# Changing an antibody against a MarR family regulator

The target is a MarR family transcriptional regulator from Thermoprotei, possibly a single domain of it: MGDRRKQYPDLSDEEYKVLTYFMSNVSVGEILAVRELESIMGLKEPRRIIESLIEKGYIERGSGCYNLSRKKFPRS

The starting antibody Fv has heavy (H:) and light (L:) chains, each numbered sequentially: VH: EVKLVESGGGLVKPGGSLKLSCAASGFTLDDYFMSWIRQTPEKRLEWVATILPGLDDAYYPDSVKGRFTISKDNARNTLYLQMSSLRSGDTALYYCTRRDIIRPHEIVWGQGTTVTVSS VL: DVLMTQTPLSLPVSLGDQASISCRSSQSRLYAERINNPEWYLQKPGQSPKLLIYKLSNRASGVPDRFSGSGSGTDFTLKISRVEAEDLGVYYCFQRIFPLLTFGSGTKLEIK

Computed backbone of the complex, before any changes:
């Protein structure tokens, strides 16, 4: 296991998978994000996983969208 | 120094199989998005496979799904592409690539290994 | 599948000319709901592709300011204000809609 995966010991593999989706896409509309996580990435209940990441501070809810946290992942 | 070295290319008949390797040095392979990208004789660049950092999940375009399998051996720091049911359209220069998780535009290319599918 | 259509496929120029390369993505719905992230690459003969532009308009390290990227939605443009001999090669637009990676068909920039 790589050092970067170990930086997120509080995340399940499903949560980490969703986090990698947002690390790459940064900001995605809610409907599109749920659709892609279900149909392309094979997750059964992606809203539940996204809500867990929001509670843990990795994802932030915007106006009709989900955003990678600027606090945990500052844009440079 | 960060380096990717592909190997295992060659001449294969249609319907055959081939396994490509990509030896990574200067970084831990499992920490990055690792992909195979190929360049056809017509100079088109085509994505072939990606494997997730820290996971074994992999993704493919429809053109190779079910025929190609990307995998990694973390102990050897090596990426693989198992190709089967090869067709003439799979003839290409196959690149191994690394993309950073946080700065995904930061990409490293190998030099590529050539696969030729011909009767 | 996602298609990235580049025009023109071949672009003959004289040194010092302005050059413009266009790229269109077939995934218009996805762009309405996500941040624009196209990249541009130059591949010179015998080399792997090199990043020129990322996130629509940001120049990669060491890329001269005569290169600029622009666009919106599904339409993207790379401009070279004054073509130099070192700029010759094949240009690719690229889009990462994770987990999908899509390259344009390529544009060969060559001397008239």
């Amino acid at each position: 296991m790589g050092d970067r995966r170990k930086q997120y010991p509080d995340l399940s593999d499903e949560e980490y998978k969703v986090l990698t989706y947002f690390m790459s896409n940064v900001s995605v509309g809610e409907i599109l994000a749920v659709r892609e996580l279900e149909s392309i990435m094979g997750l059964k209940e992606p809203r539940r996983i996204i809500e867990s990441l929001i509670e843990k501070g990795y994802i932030e809810r915007g106006s009709g969208c989900y955003n990678l946290s600027r606090k945990k992942f500052p844009r440079s | 120094e960060v380096k990717l070295v592909e190997s295992g290319g060659g001449l294969v008949k249609p319907g055959g199989s081939l396994k490509l390797s990509c030896a990574a040095s200067g970084f831990t392979l499992d920490d990055y998005f690792m992909s195979w990208i190929r360049q056809t004789p017509e100079k088109r660049l085509e994505w072939v496979a990606t494997i997730l950092p820290g996971l074994d999940d992999a993704y493919y375009p429809d053109s190779v799904k079910g025929r190609f399998t990307i995998s990694k051996d973390n102990a050897r720091n090596t990426l693989y592409l198992q190709m089967s049911s090869l067709r003439s359209g799979d003839t290409a220069l196959y690149y191994c690539t690394r993309r950073d998780i946080i700065r995904p535009h930061e990409i490293v290319w190998g030099q590529g290994t050539t696969v030729t599918v011909s009767s | 599948d996602v298609l990235m259509t580049q025009t023109p496929l071949s672009l003959p120029v004289s040194l010092g000319d302005q050059a413009s390369i266009s790229c269109r993505s077939s995934q218009s719905r996805l762009y309405a709901e996500r941040i624009n992230n196209p990249e541009w690459y130059l591949q010179k003969p015998g080399q792997s592709p090199k990043l020129l532009i990322y996130k629509l308009s940001n120049r990669a390290s060491g890329v001269p300011d005569r290169f600029s990227g622009s666009g919106s939605g599904t339409d993207f443009t790379l401009k070279i204000s004054r073509v130099e001999a070192e700029d010759l090669g094949v240009y690719y637009c690229f889009q990462r809609i994770f987990p999908l990676l899509t390259f344009g068909s390529g544009t060969k920039l060559e001397i008239k």

All structures and binding outcomes here are computed predictions, and none is a measurement.

## H:L55W

The first candidate puts tryptophan in place of H:L55, a CDR-H2 leucine lying against the target's helical residues D13, Y16 and K17. The predicted effect is strongly negative.

The tryptophan reaches D13 and Y16 but not K17, and nearby H:D57 and H:Y59 also lose contacts with K17. The bulky ring probably disturbs how the loop fits around this lysine.

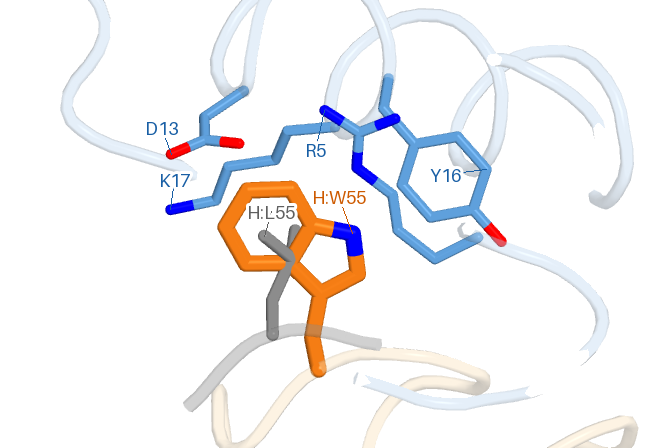
H:L55W near target D13, Y16 and K17, with the old side chain gray, the new one orange and target residues blue. Here and below, any dashes link polar atoms that lie close in one sampled model; the text goes by what most predictions agree on, which may be fewer bonds.

## H:Y32G/L:R34G

Glycines replace H:Y32, which grazes target R4 from CDR-H1, and L:R34, which hydrogen-bonds to N25 and forms a salt bridge with E36 from CDR-L1. The predicted effect is neutral, and the baseline, the best design so far, stays unchanged.

Neither glycine holds a contact. New ones elsewhere, including H:F33 with T20, may compensate, so the salt bridge seems dispensable in this combination.

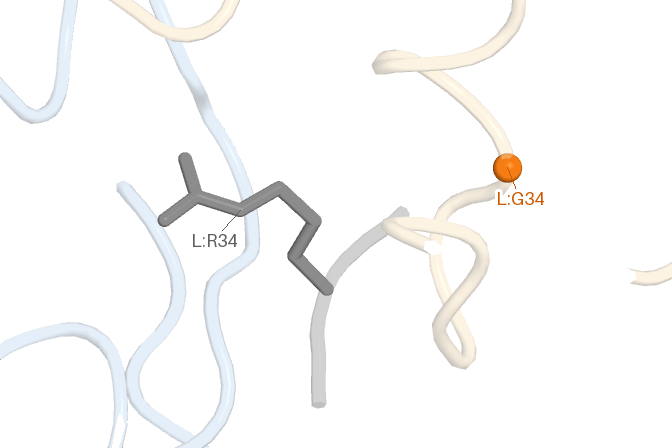
L:R34G, with the old binder overlaid on the new pose and no target residue close enough to draw.

## H:D31E

In CDR-H1, H:D31 rests against target G2 and R4 and hydrogen-bonds to the backbone of D3 and R4. Lengthening it to glutamate has a negative predicted effect.

Only a contact with D3 remains. The charge is the same, so the extra carbon likely carries the carboxylate out of position for the backbone bonds.

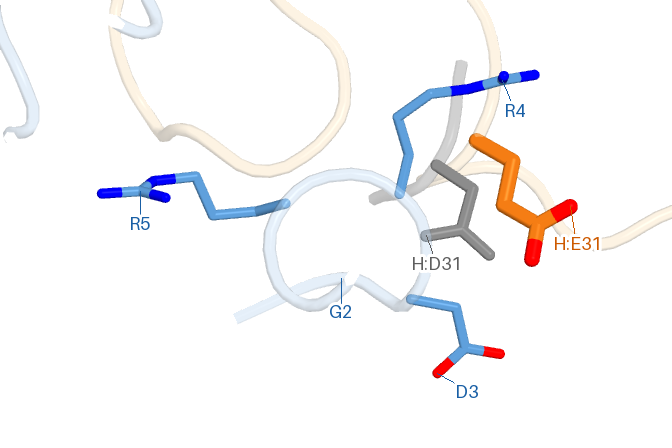
H:D31E beside target G2, D3, R4 and R5.

## L:F98Y

This change adds a hydroxyl to L:F98, a CDR-L3 ring nestled against target Y21, S24 and M41. The predicted effect is positive, and the candidate becomes the baseline.

Tyrosine keeps those contacts and both touches and hydrogen-bonds to T20, while H:I102 gains contact with M23. With the surrounding loop as it stands, the hydroxyl appears to add a polar anchor without costing any packing.

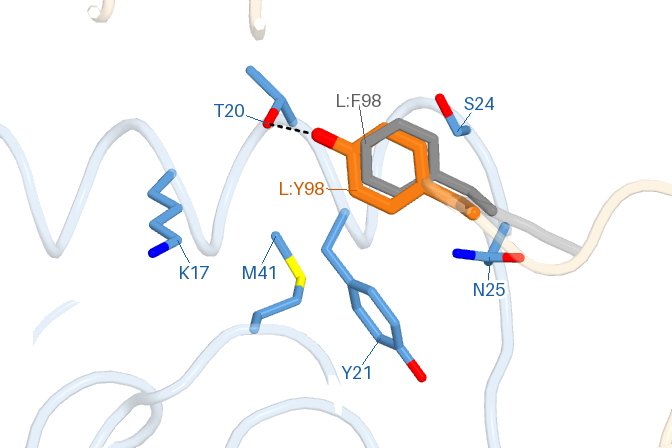
L:F98Y among target T20, Y21, S24 and M41.

## L:I97D

Aspartate replaces the neighboring L:I97, which only brushes target E36 and I40. Here the predicted effect is negative.

The aspartate finds no lasting partner. A negative charge is probably a poor match for acidic E36 and nonpolar I40.

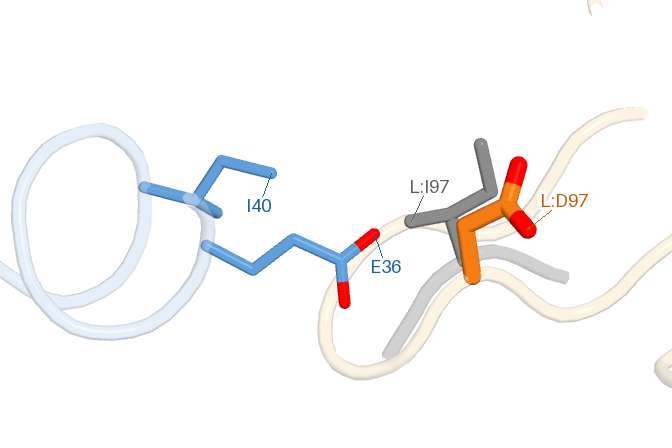
L:I97D near target E36 and I40.

## H:Y59P

H:Y59 in CDR-H2 hydrogen-bonds to target K17 and leans on M41. Exchanging it for proline gives a negative predicted effect.

Proline makes only glancing contact with I40, and L:Y98 loses its packing against T20. The likely causes are the loss of the long aromatic side chain and proline's constraint on the backbone.

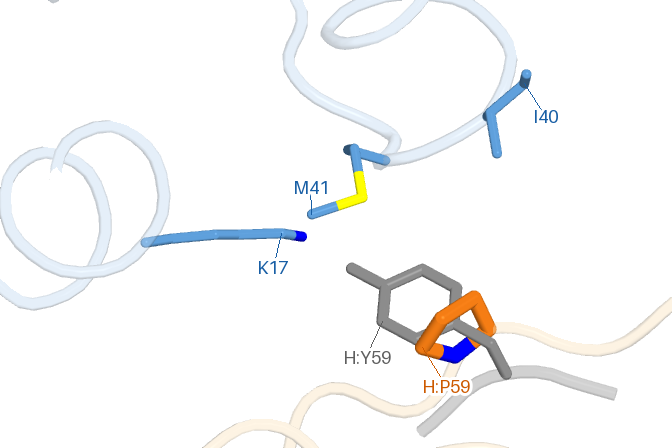
H:Y59P with target K17, I40 and M41.

## L:N36K

Lysine replaces L:N36, a CDR-L1 residue with no persistent hold on the target. The predicted effect is positive, so L:N36K joins L:F98Y in the baseline.

The lysine makes no stable contact either, although L:E33 gains one with target L32. An influence on loop shape or charge is possible, but the contacts do not settle the reason.

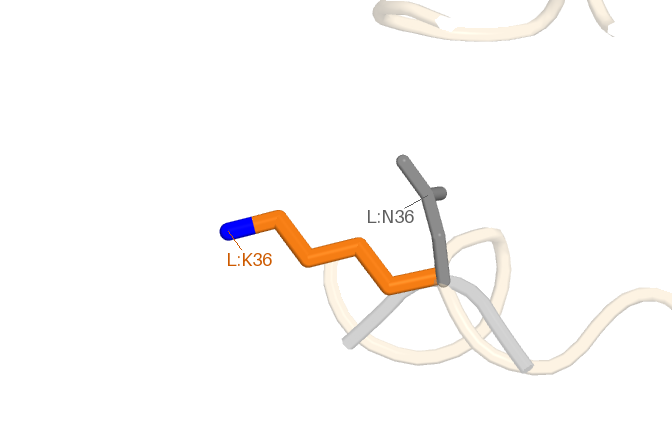
L:N36K, with no target residue close enough to draw.

## H:I102L/L:Y98F

This candidate changes H:I102, which touches target M23 from CDR-H3, to leucine, and removes the L:Y98 hydroxyl that bonds to T20. Together they have a negative predicted effect.

Leucine still meets M23, and phenylalanine keeps Y21, S24 and M41 but loses T20. H:Y59 gives up a bond to the M41 backbone, and H:I101 loses contacts with T20 and S24. The missing hydroxyl is a plausible cause, though this pair alone cannot show that.

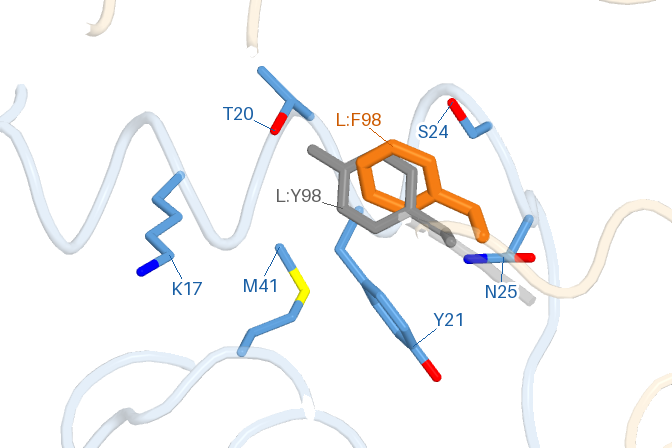
L:Y98F near target T20, Y21, S24 and M41.

## H:L55A/L:Y98F

Alanine replaces H:L55, the leucine against target D13, Y16 and K17, while L:Y98 again loses its T20-binding hydroxyl. The predicted effect is strongly negative.

Alanine appears too short to reach its patch, and phenylalanine retains only Y21 and M41. Both sites lose contacts, so neither change can take the blame alone.

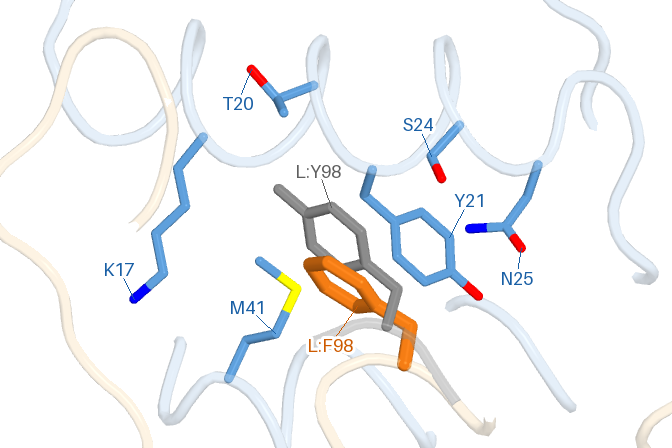
L:Y98F with target T20, Y21, S24 and M41.

## H:L52V

H:L52 in CDR-H2 lies along target K17. Shortening it to valine has a strongly negative predicted effect.

Valine leaves K17 and just grazes T20. The contacts of H:Y59 with the M41 backbone and H:I101 with T20 disappear, although H:D100 gains a salt bridge to R4. Leucine's reach is probably needed to cover the nonpolar stem of the lysine.

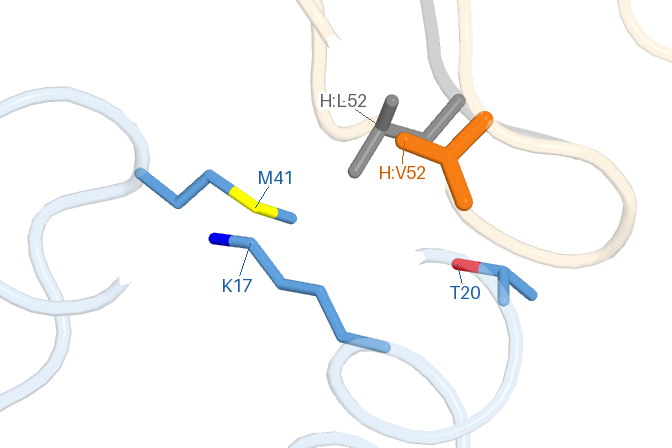
H:L52V near target K17, T20 and M41.

## H:P53G/L:L30R

Glycine replaces H:P53, which skims target Y16 from CDR-H2, and arginine replaces L:L30, which sits against L32 and R35 from CDR-L1. For this pair, the predicted effect is strongly negative.

Glycine still skims Y16, but arginine holds no contact, and L:E33 loses L32. Repulsion from R35 and a floppier CDR-H2 are both plausible, and their shares cannot be separated.

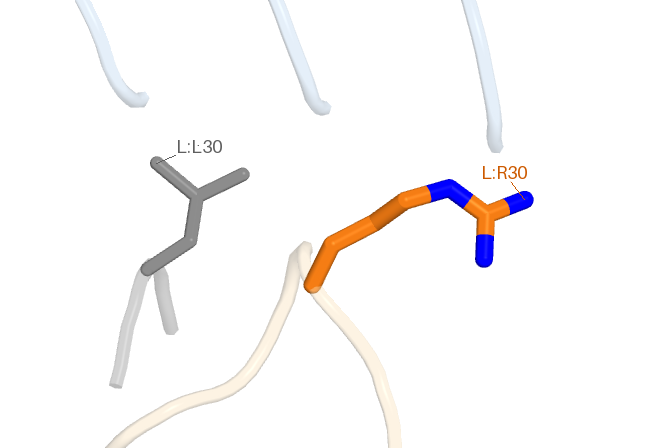
L:L30R, with the old binder overlaid on the new pose and no target residue near enough to draw.

## H:L55F/L:L100H

Phenylalanine takes over from H:L55 beside target D13, Y16 and K17, and histidine from L:L100, which touches I40 from CDR-L3. The predicted effect is strongly negative.

Phenylalanine keeps the leucine's partners, yet H:D57 and H:Y59 lose contacts with K17, as they did with tryptophan. That suggests a ring crowds this site. The more polar histidine also loses I40, so either change could be responsible.

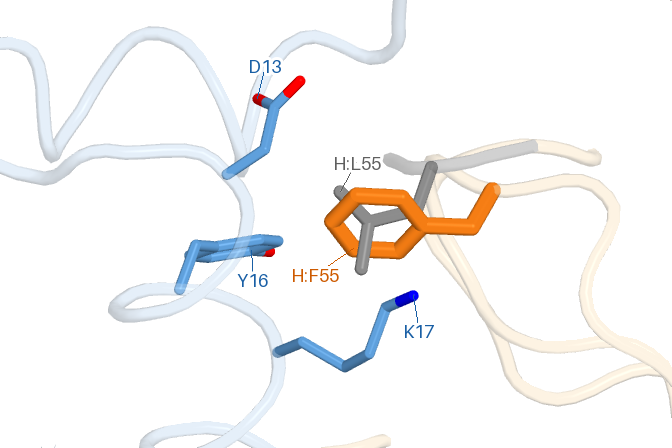
H:L55F against target D13, Y16 and K17.

## L:Y98F

Here the only change is removal of the L:Y98 hydroxyl that bonds to target T20. On its own, it has a strongly negative predicted effect.

The ring keeps Y21, S24 and M41 but loses T20. H:I101 loses T20 as well, and H:Y59 its bond to the M41 backbone. In this baseline, the hydroxyl seems to support contacts across both chains, and its loss could account for the earlier pairs that included L:Y98F.

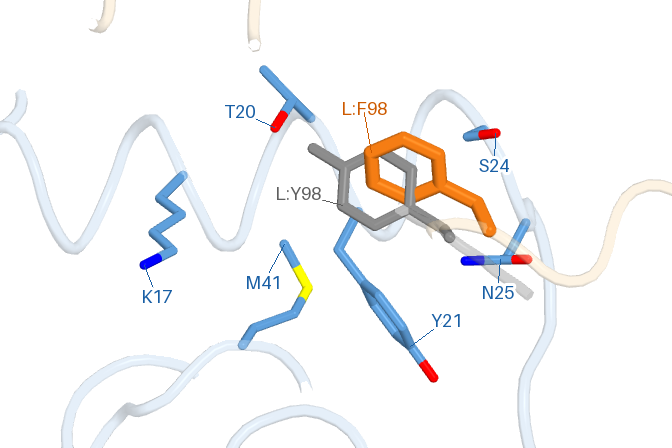
L:Y98F beside target T20, Y21, S24 and M41.

## H:I101F

In CDR-H3, H:I101 touches target R4, T20 and M23, and its backbone hydrogen-bonds to S24. With phenylalanine there, the predicted effect is negative.

The ring retains R4 and M23 but gives up T20 and the S24 bond. A compact, branched side chain probably fits against this helix better than a broad, flat one.

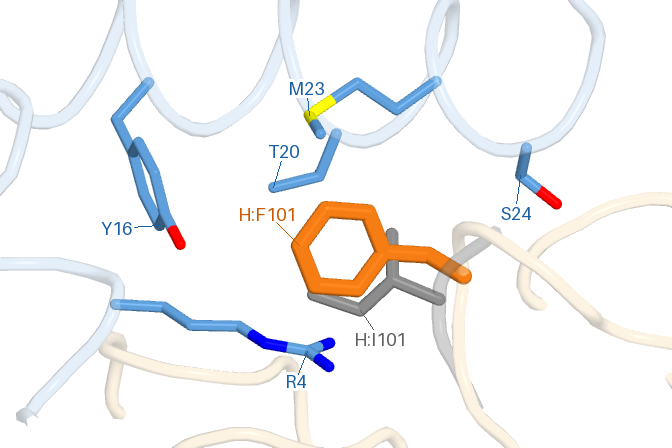
H:I101F among target R4, T20, M23 and S24.

## L:Y98F/L:P99A

This candidate removes the T20-binding hydroxyl of L:Y98 and puts alanine at adjacent L:P99, which lightly touches target I40 and M41. The predicted effect is positive, and both changes enter the baseline.

Phenylalanine contacts Y21 and M41, while alanine has no regular partner. L:R96 gains a bond to the S24 backbone, and H:Y59 trades K17 and M41 for I40. Since L:Y98F alone is strongly unfavorable, L:P99A makes the difference in this background. Removing proline may let CDR-L3 settle in a way that no longer depends on the hydroxyl.

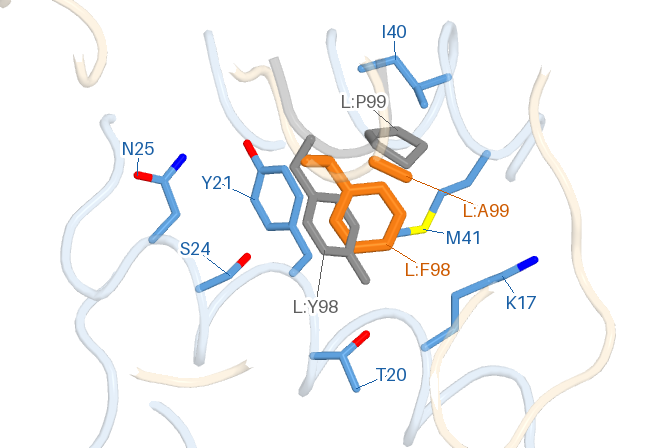
L:Y98F/L:P99A near target T20, Y21, S24, I40 and M41.

## H:F33N

Asparagine replaces H:F33, a CDR-H1 ring in marginal contact with target S24. The predicted effect is strongly negative, and the baseline stands.

Asparagine hydrogen-bonds to S24, but the pose shifts. H:D30 and H:D31 lose G2 and rearrange around D3 and R4. The ring may help hold the binding site in shape, a role that a new hydrogen bond does not replace.

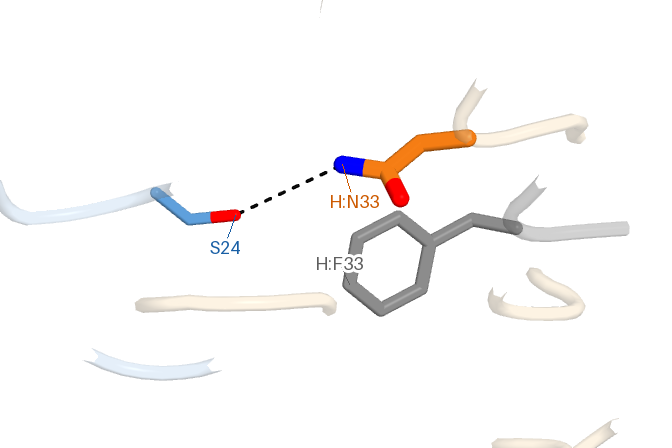
H:F33N beside target S24.

## The resulting design

The best design comes from the L:Y98F/L:P99A candidate. With position L:98 back to phenylalanine, it differs from the start only by L:N36K and L:P99A. The overall predicted effect is strongly positive, and the interface is modelled with confidence.

Its sequence is: VH: EVKLVESGGGLVKPGGSLKLSCAASGFTLDDYFMSWIRQTPEKRLEWVATILPGLDDAYYPDSVKGRFTISKDNARNTLYLQMSSLRSGDTALYYCTRRDIIRPHEIVWGQGTTVTVSS VL: DVLMTQTPLSLPVSLGDQASISCRSSQSRLYAERIKNPEWYLQKPGQSPKLLIYKLSNRASGVPDRFSGSGSGTDFTLKISRVEAEDLGVYYCFQRIFALLTFGSGTKLEIK

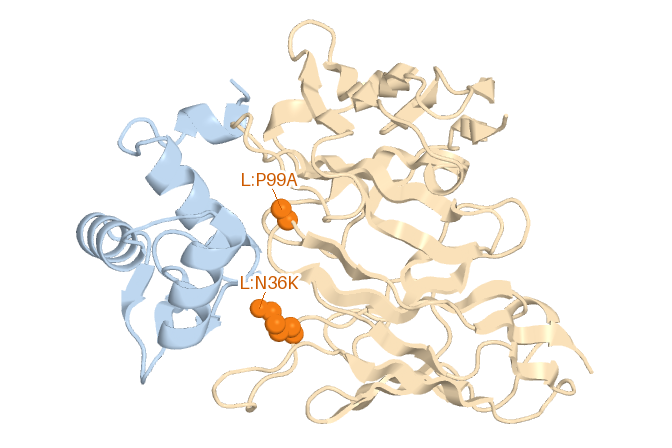
The whole final complex, with the target pale blue, the binder pale orange and side chains that differ from the start as orange spheres.

## What this target wants from a binder

The predictions favor aliphatic side chains of the right size along the target's helix from D13 to S24. Leucines at H:52 and H:55 flank K17, with H:D57 supplying a salt bridge, and isoleucines at H:101 and H:102 cover M23. At the target's N-terminus, the short aspartates H:D30 and H:D31 bond to the backbone from G2 to R4.

In the light chain, the predictions favor an aromatic ring at L:98 against Y21 and M41: tyrosine when proline follows, or phenylalanine paired with alanine, the better of these combinations. L:R96 bonds to S24, leucines at L:30 and L:100 meet R35 and I40, and lysine is preferred at L:36 despite making no direct contact.

They disfavor rings at H:55 and H:101, a shorter side chain at H:52, a longer acid at H:31, and an acid at L:97 near E36. They also favor keeping the aromatic residues H:F33 and H:Y59, even where their direct contacts look modest.